Substitutions in a nanobody against a DjlA N-terminal domain protein

The starting design was a 120-residue nanobody (VHH) that sat with all three CDR loops against helices and adjoining loops of its target, a co-chaperone DjlA N-terminal domain-containing protein from Hyphomicrobiales. All structures and binding effects were computed rather than measured, and could be mistaken. Residues are numbered sequentially along each chain, not by an antibody scheme.

Target: MSLSPQEALIYIMVVTSAADRKMDDSELKRIGSVVRQLPVFNDFSEDSLPLVAADCANMLDNDSDLQSVINDITADLPSHLNDTAYALAVEIAAADLQIRPEESRVLDLLRMKFGLDRLTSSAIEMAARARHRVV

Starting design: QLQLQESGPGLVKPSETLSLTCTVSGGSVSFIIRAWGWIRQPPGKGLEWIGHILVTGYTKYNPSLENRVTISVDTSKNQFSLKLSSVTAADTAVYYCARIFLFTKEIDHRGQGTLVTVSS

Folding the sequences together gives this model.
């Protein structure tokens, strides 16, 4: 399949959410918030988000191999967006306080696929943890 | 709390269409990263997956049943439904509606089940 960089980033967020067995049904709203706020999506029409997410969900329903899914999604992702993609996946994973980012299979596969060094991945994970604390 | 509740006739005559509705409360059928499905357990047998639907309208059906099965979703009523046409005694079973993980295909939540008997 051929995905634009923005579609690939959205697919990564949907896949992370789908792999999280404890995610609730507010997930599309959370992805929508990210799409509205981040400059990587500045020229992406938010009205297209439900269609992109639906295509991703259909792909997931037809495929049971998570590593193959990650490889396909990231195949055409520009390398300068690798840390952005990881940060978005961590953001989705961290929003569920019951799952630590280091215990996520999706995050493991992304770290391996992108070759992220431990300093970079840890910094991203720590920032997300700091942002999602409760009082 | 998410709850799924089956409803429909408990008795269906041979050759007619079995029709069931699942009402979802405490959650939304529009939850795009889950599938909404039907499974059944015939007497003395294991669970059999009938099929499922995504809120986008994409469906998958058990190949042994696919020419007789229709699953649909009604987002305005927060419901999804099963129609199984041309039933025989072999279709007698406890029918469950379920929310299913897209990736693992494991059951996330299941209704209490409803017995449907196919009999003259």
């Amino acid at each position: 399949m051929s995905l634009s960089p923005q579609e690939a980033l959205i697919y990564i967020m949907v896949v992370t959410s789908a792999a999280d067995r404890k995610m609730d049904d507010s997930e599309l709203k959370r992805i929508g918030s990210v799409v509205r706020q981040l400059p990587v999506f500045n020229d992406f029409s938010e009205d297209s988000l439900p269609l992109v997410a639906a295509d991703c969900a259909n792909m997931l329903d037809n495929d049971s191999d998570l590593q193959s899914v990650i490889n396909d999604i990231t195949a055409d992702l520009p390398s300068h967006l690798n840390d952005t993609a990881y940060a978005l996946a961590v953001e989705i994973a961290a929003a569920d306080l019951q799952i630590r980012p280091e215990e996520s299979r999706v995050l493991d596969l992304l770290r391996m696929k992108f070759g992220l060094d431990r300093l970079t991945s840890s910094a991203i994970e720590m920032a997300a943890r700091a942002r999602h604390r409760v009082v | 709390q998410l709850q799924l509740q089956e409803s429909g006739p408990g008795l269906v005559k041979p050759s007619e269409t079995l029709s069931l509705t699942c009402t979802v409360s405490g959650g939304s059928v529009s939850f795009i990263i889950r599938a909404w499905g039907w499974i059944r357990q015939p007497p003395g047998k294991g669970l059999e997956w009938i099929g499922h639907i995504l809120v986008t309208g994409y469906t998958k059906y058990n190949p042994s049943l696919e020419n007789r099965v229709t699953i649909s979703v009604d987002t305005s009523k927060n419901q999804f439904s099963l129609k199984l046409s041309s039933v025989t005694a072999a279709d007698t079973a406890v029918y469950y509606c379920a929310r299913i993980f897209l990736f693992t295909k494991e059951i996330d939540h299941r209704g209490q089940g409803t017995l449907v008997t196919v009999s003259s």

In CDR1, F31 lay against target D24, D25 and E27, I32 against A53, and I33 against S17 and A18, while R34 hydrogen-bonded to the target backbone at M23. In CDR2, L54, T56 and Y58 lined a target helix at A57, A54 and N58, respectively, and H52 and K60 hydrogen-bonded to target D61. In CDR3, F101 and E106 met target R21, L102 and F103 shared target L60, and K105 formed a salt bridge with target D61.

Compared with the starting design, the mutant carrying R34Y and L102K showed a large loss of predicted affinity. Binder R34 had bonded to the backbone of target M23, and L102 had covered target A57 and L60. The mutant could not be placed reliably, so its contacts were unknown. A charge facing that nonpolar patch may have been costly, but the substitutions were not separated.

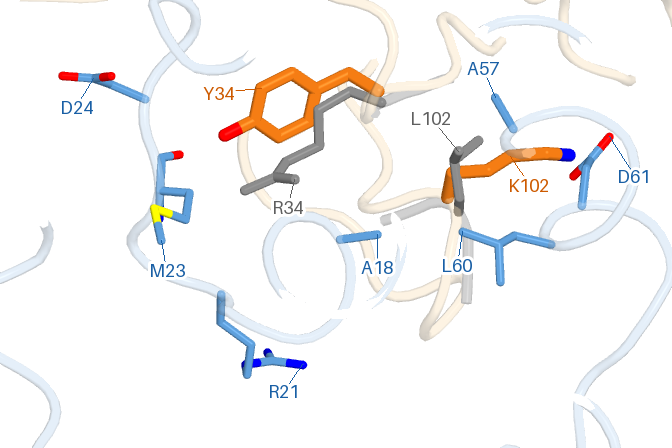
R34Y and L102K laid onto the earlier pose near target M23, A57 and L60, with old side chains gray, new ones orange and target residues blue. The close-ups each come from a single predicted structure, whose polar contacts are dashed; the text follows the consensus of the predictions, so the two can differ.

As a variant of the starting design, Y58N was predicted to be a much stronger binder. The tyrosine had only rested against target N58, whereas the asparagine also hydrogen-bonded to it. Binder T56 gained both packing and a hydrogen bond with the same residue. This polar stretch of helix appeared to suit a slimmer hydrogen-bonding side chain better than an aromatic ring. Y58N was carried forward.

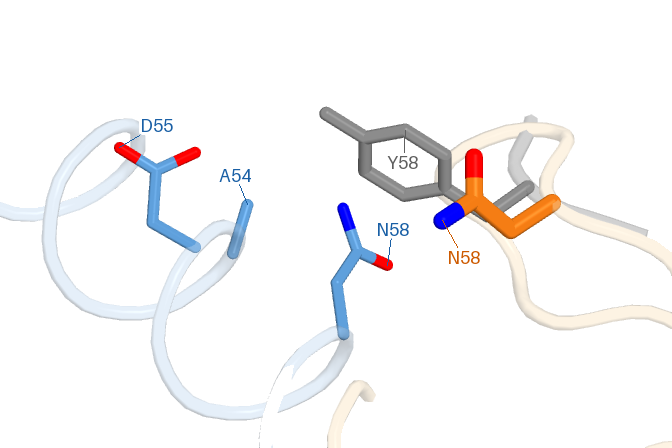
Y58N beside target A54, D55 and N58.

Introduced into the best design so far, F31D and I32L improved predicted binding, and both were kept. Binder F31 had touched target M23, D24 and D25, while D31 made no lasting contact. Binder L32, however, reached beyond target A53 to M23, A54 and A57. The pose shifted, bringing binder I33 against target R21 and K22 and moving L102 and F103 off target L60. Broader nonpolar contact by leucine was a plausible cause, although either substitution could have contributed.

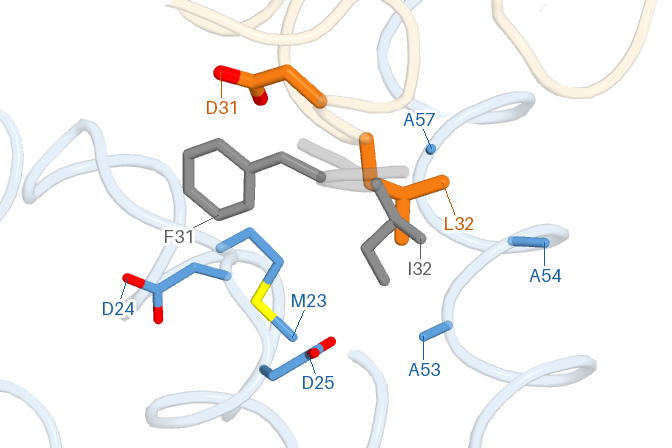
F31D and I32L with target M23, D24, D25, A53, A54 and A57.

The predicted verdict on L32N with F101L was much worse. Binder N32 only grazed the target where leucine had covered M23 and the alanines, and L101 kept target R21 but lost A18. The pose moved again, drawing binder I33 away from target R21 and K22. Both substitutions removed nonpolar contact, which probably explained the loss.

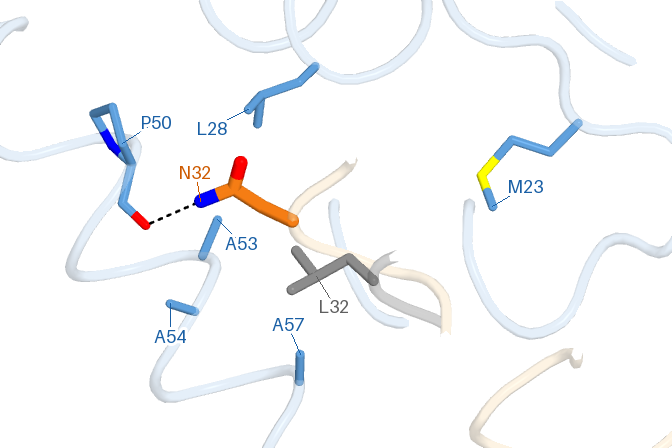
L32N among target M23, L28, P50, A53, A54 and A57.

Relative to the best design so far, the mutant carrying L32I and N58R showed a loss of predicted affinity. Binder I32 retained target M23, A53 and A54 but not A57. Binder R58 replaced asparagine's hydrogen bond to target D61 with packing and a salt bridge, and still bonded to target N62. Isoleucine, which branches nearer the backbone, may have fitted the alanine patch less well, but a cost from arginine could not be excluded.

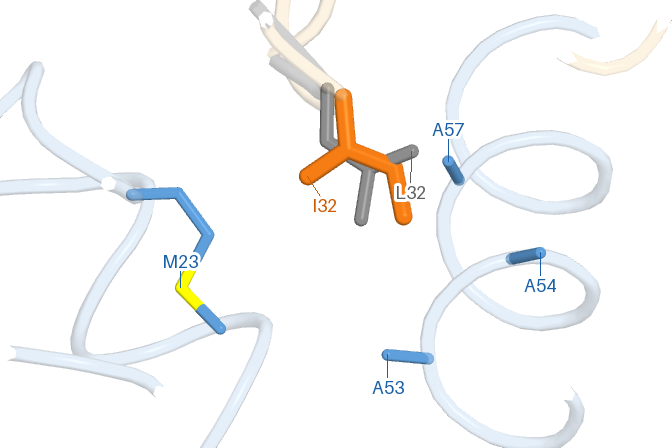
L32I facing target M23, A53, A54 and A57.

The mutant combining I33S, T56L and F103W was a far weaker binder in the predictions. Binder S33 kept only target A18, giving up R21, K22 and M23. Binder L56 stayed on target A54 but lost threonine's packing and hydrogen bond with target N58. Binder W103 exchanged target A18 and E102 for V15 and L60. The losses at 33 and 56 offered the simplest explanation, though none of the three was isolated.

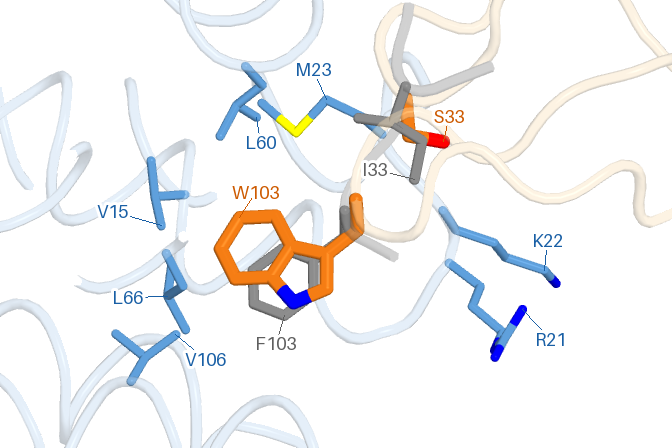
I33S and F103W with target V15, R21, K22, M23, L60 and L66.

On its own, T56P severely impaired predicted binding. Like leucine before it, proline touched target A54 but neither contacted nor hydrogen-bonded to target N58. Binder L32 also lost target A53, and F103 lost target V106. This supported a role for the threonine hydroxyl, although proline may also have strained the loop.

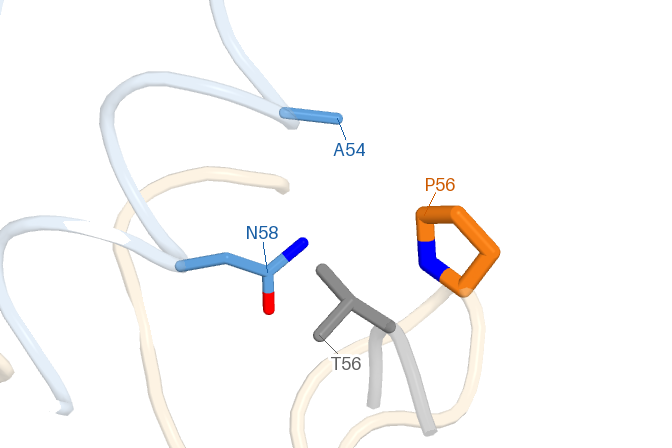
T56P next to target A54 and N58.

In a word, the prediction for H52Q was worse. Histidine had both hydrogen-bonded to target D61 and lain against it, whereas glutamine kept only the bond. A new salt bridge from binder K60 to D61 did not compensate, suggesting that the fit of the flat ring mattered in addition to its polarity.

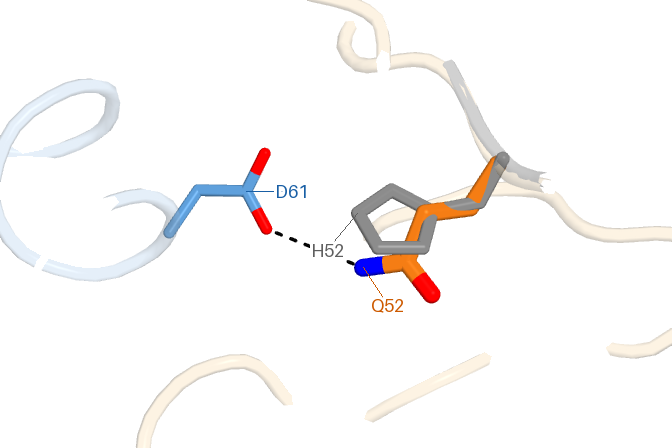
H52Q beside target D61.

Against the best design so far, the mutant carrying F103R and K105N showed a steep drop in predicted affinity. Binder F103 had occupied a largely nonpolar site formed by target A18, A19, L66, E102 and V106, and K105 had bonded to the target backbone at L60, D61 and D63. No dependable pose emerged. Arginine may have been hard to bury, and asparagine too short to reach those backbone groups.

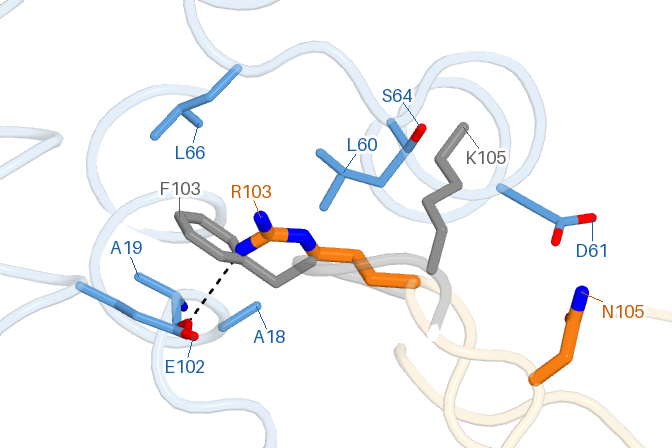
F103R and K105N near target A18, A19, L60, D61, L66 and E102.

With H52K and F101Q, the nanobody was expected to be a much weaker binder. Binder K52 formed a salt bridge with target D61 but lacked histidine's packing. Binder Q101 stayed against target R21 and bonded to its backbone, but lost target A18, as did binder F103. The new polar interactions apparently could not replace the close fit of the two rings.

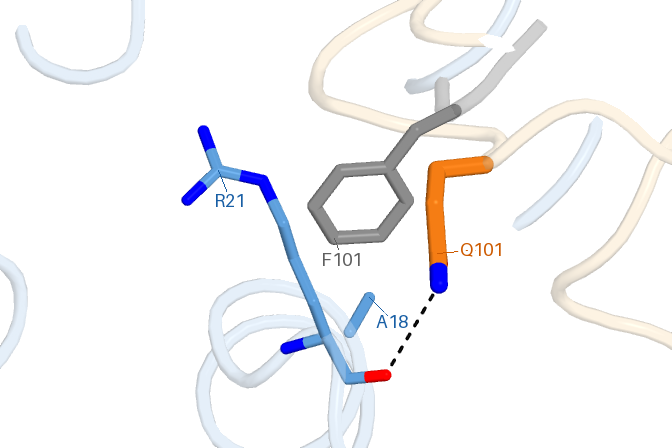
F101Q with target A18 and R21.

Together, L54D, L102G and F103Y greatly impaired predicted binding. Binder L54 had contacted target A57 and D61, L102 had also touched D61, and F103 had filled the site around target A19 and L66. The mutant's placement was too uncertain to assign contacts. Aspartate could have repelled D61, glycine removed a side chain from the interface, and tyrosine brought a hydroxyl to a mostly nonpolar site; any of these might have contributed.

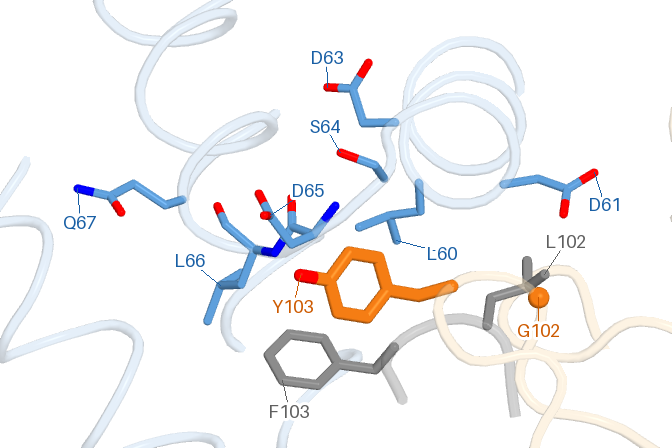
L102G and F103Y laid onto the earlier pose near target L60, D61, S64 and L66.

The combination of R34Y, N58K and F103L was, in a word, better in predicted binding, and all three were carried forward. Binder R34 had by now only brushed target R21, whereas Y34 hydrogen-bonded to its backbone. Binder K58 formed a salt bridge with target D61 while keeping contact with target N58 and N62. The smaller L103 retained target A19 and L66. Elsewhere, binder D108 gained a salt bridge with target R21, D31 reached target M23, and L102 regained target L60. The gain could not be assigned to one substitution, but it suggested that L102K had been the greater liability in the first mutant.

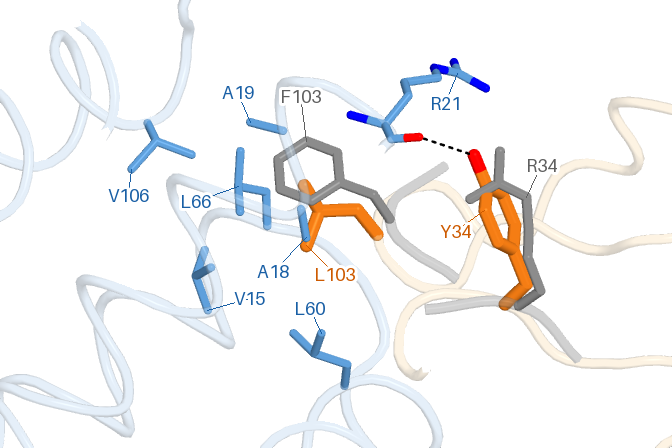
R34Y and F103L with target A18, A19, R21, L60 and L66.

Compared with this new best design, the mutant carrying Y34P, H52L and L102R showed a large loss of computed affinity. It had no reliable pose. Proline and leucine could not supply the side-chain hydrogen bonds that binder Y34 and H52 had made to target R21 and D61. Arginine, like lysine earlier, put a charge where binder L102 had covered target A57 and L60, probably another poor match.

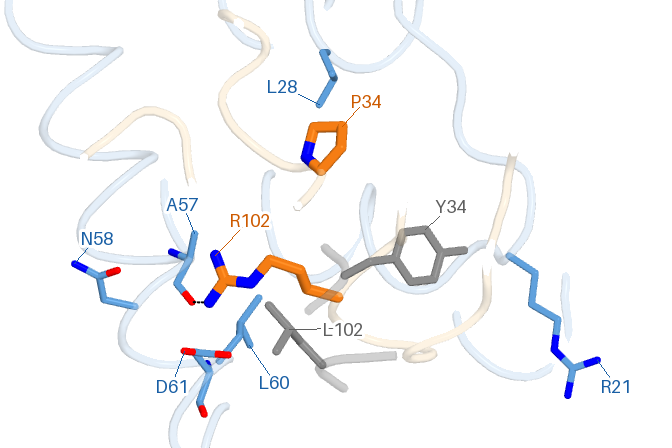
Y34P and L102R laid onto the earlier pose near target R21, A57, L60 and D61.

As a variant of the best design so far, the mutant with L54N, L103I and D108Y was predicted to be a weaker binder. Binder N54 traded packing against target A57 and D61 for hydrogen bonds to N58 and D61. Binder I103 kept target L66 but moved from A19 to A18 and L60, and Y108 lay against target R21 without the former salt bridge. Binder L32 also lost target A53 and A57. Reduced coverage of the alanines and the missing charge pair may have outweighed the new contacts.

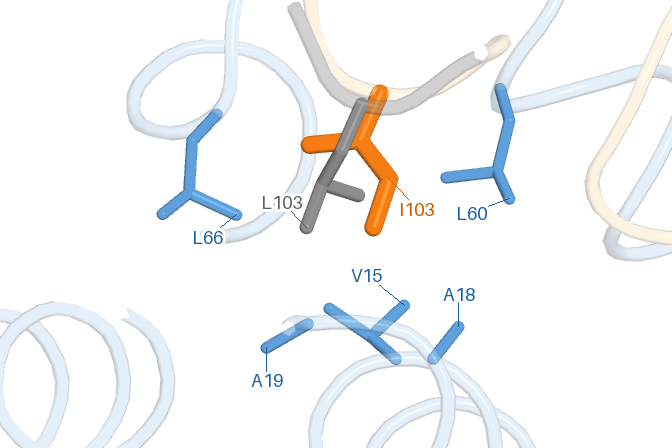
L103I among target V15, A18, A19, L60 and L66.

Swapped into the best design so far, Y34Q, L103M and K105W impaired modelled binding. Binder Q34 preserved the bond to the backbone of target R21, while M103 gained target V15, A18 and L60 but lost L66. Binder W105 still bonded to the target backbone at L60 and D63, but left D61 to lie along D63, S64 and D65. With contacts both gained and lost, the structure gave no clear explanation.

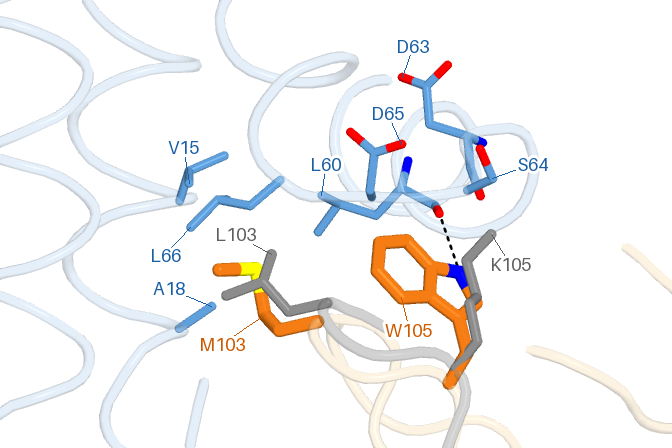
L103M and K105W with target V15, A18, L60, D63, S64, D65 and L66.

In short, L32G with Y34L and L103W was predicted to be far worse. No trustworthy pose was obtained. Glycine removed the binder side chain that had covered target A53, A54 and A57, and leucine could not reproduce tyrosine's bond to target R21. Tryptophan may also have been an awkward fit between target A19 and L66, although it was never tested alone.

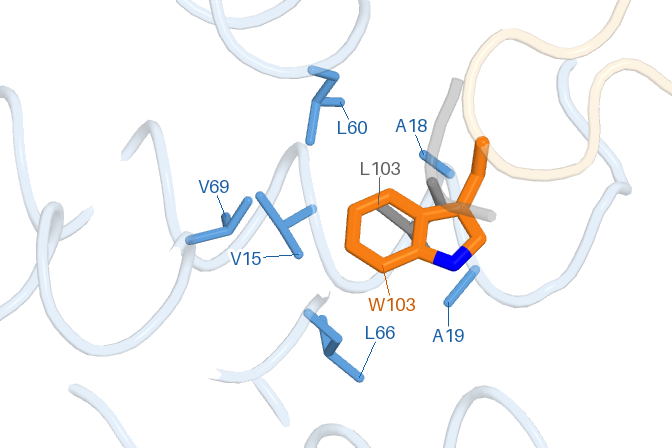
L103W near target V15, A18, A19, L60, L66 and V69.

The best design overall carried F31D, I32L, R34Y, Y58K and F103L relative to the start. It was predicted to bind far better than the starting design, and its interface was modelled with confidence.

Final design: QLQLQESGPGLVKPSETLSLTCTVSGGSVSDLIYAWGWIRQPPGKGLEWIGHILVTGKTKYNPSLENRVTISVDTSKNQFSLKLSSVTAADTAVYYCARIFLLTKEIDHRGQGTLVTVSS

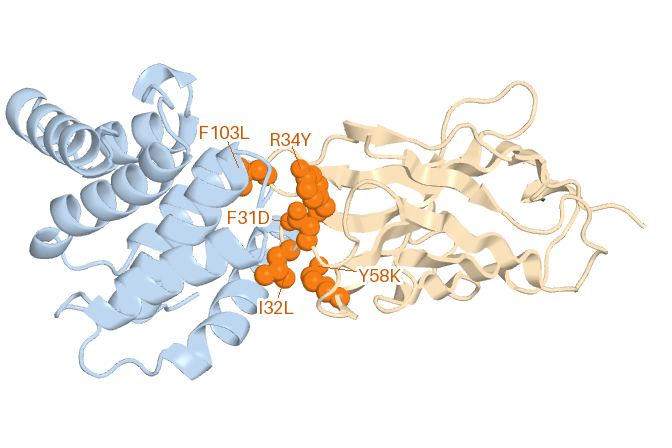
The final complex, with the target pale blue, the binder pale orange and side chains that differ from the start as orange spheres.

Overall, the predictions favored a binder that covered the target's nonpolar patches with hydrophobic side chains: L32 on target A53, A54 and A57, L54 and L102 around A57 and L60, I33 and F101 over A18 and R21, and L103 against A19 and L66. Around target N58 and D61, they favored hydrogen-bond donors and positive charge, supplied by binder H52, T56, K58, K60 and K105. At target R21, they favored a backbone hydrogen bond from binder Y34 and a salt bridge from D108.

The firmest evidence came from single substitutions, which favored histidine over glutamine at binder position 52, threonine over proline at 56, and asparagine over tyrosine at 58. Less directly, the combined mutants argued against positive charge at 102 or 103, glycine at 32 or 102, and polar replacements at 32, 33, 54 or 101, even where these added a hydrogen bond.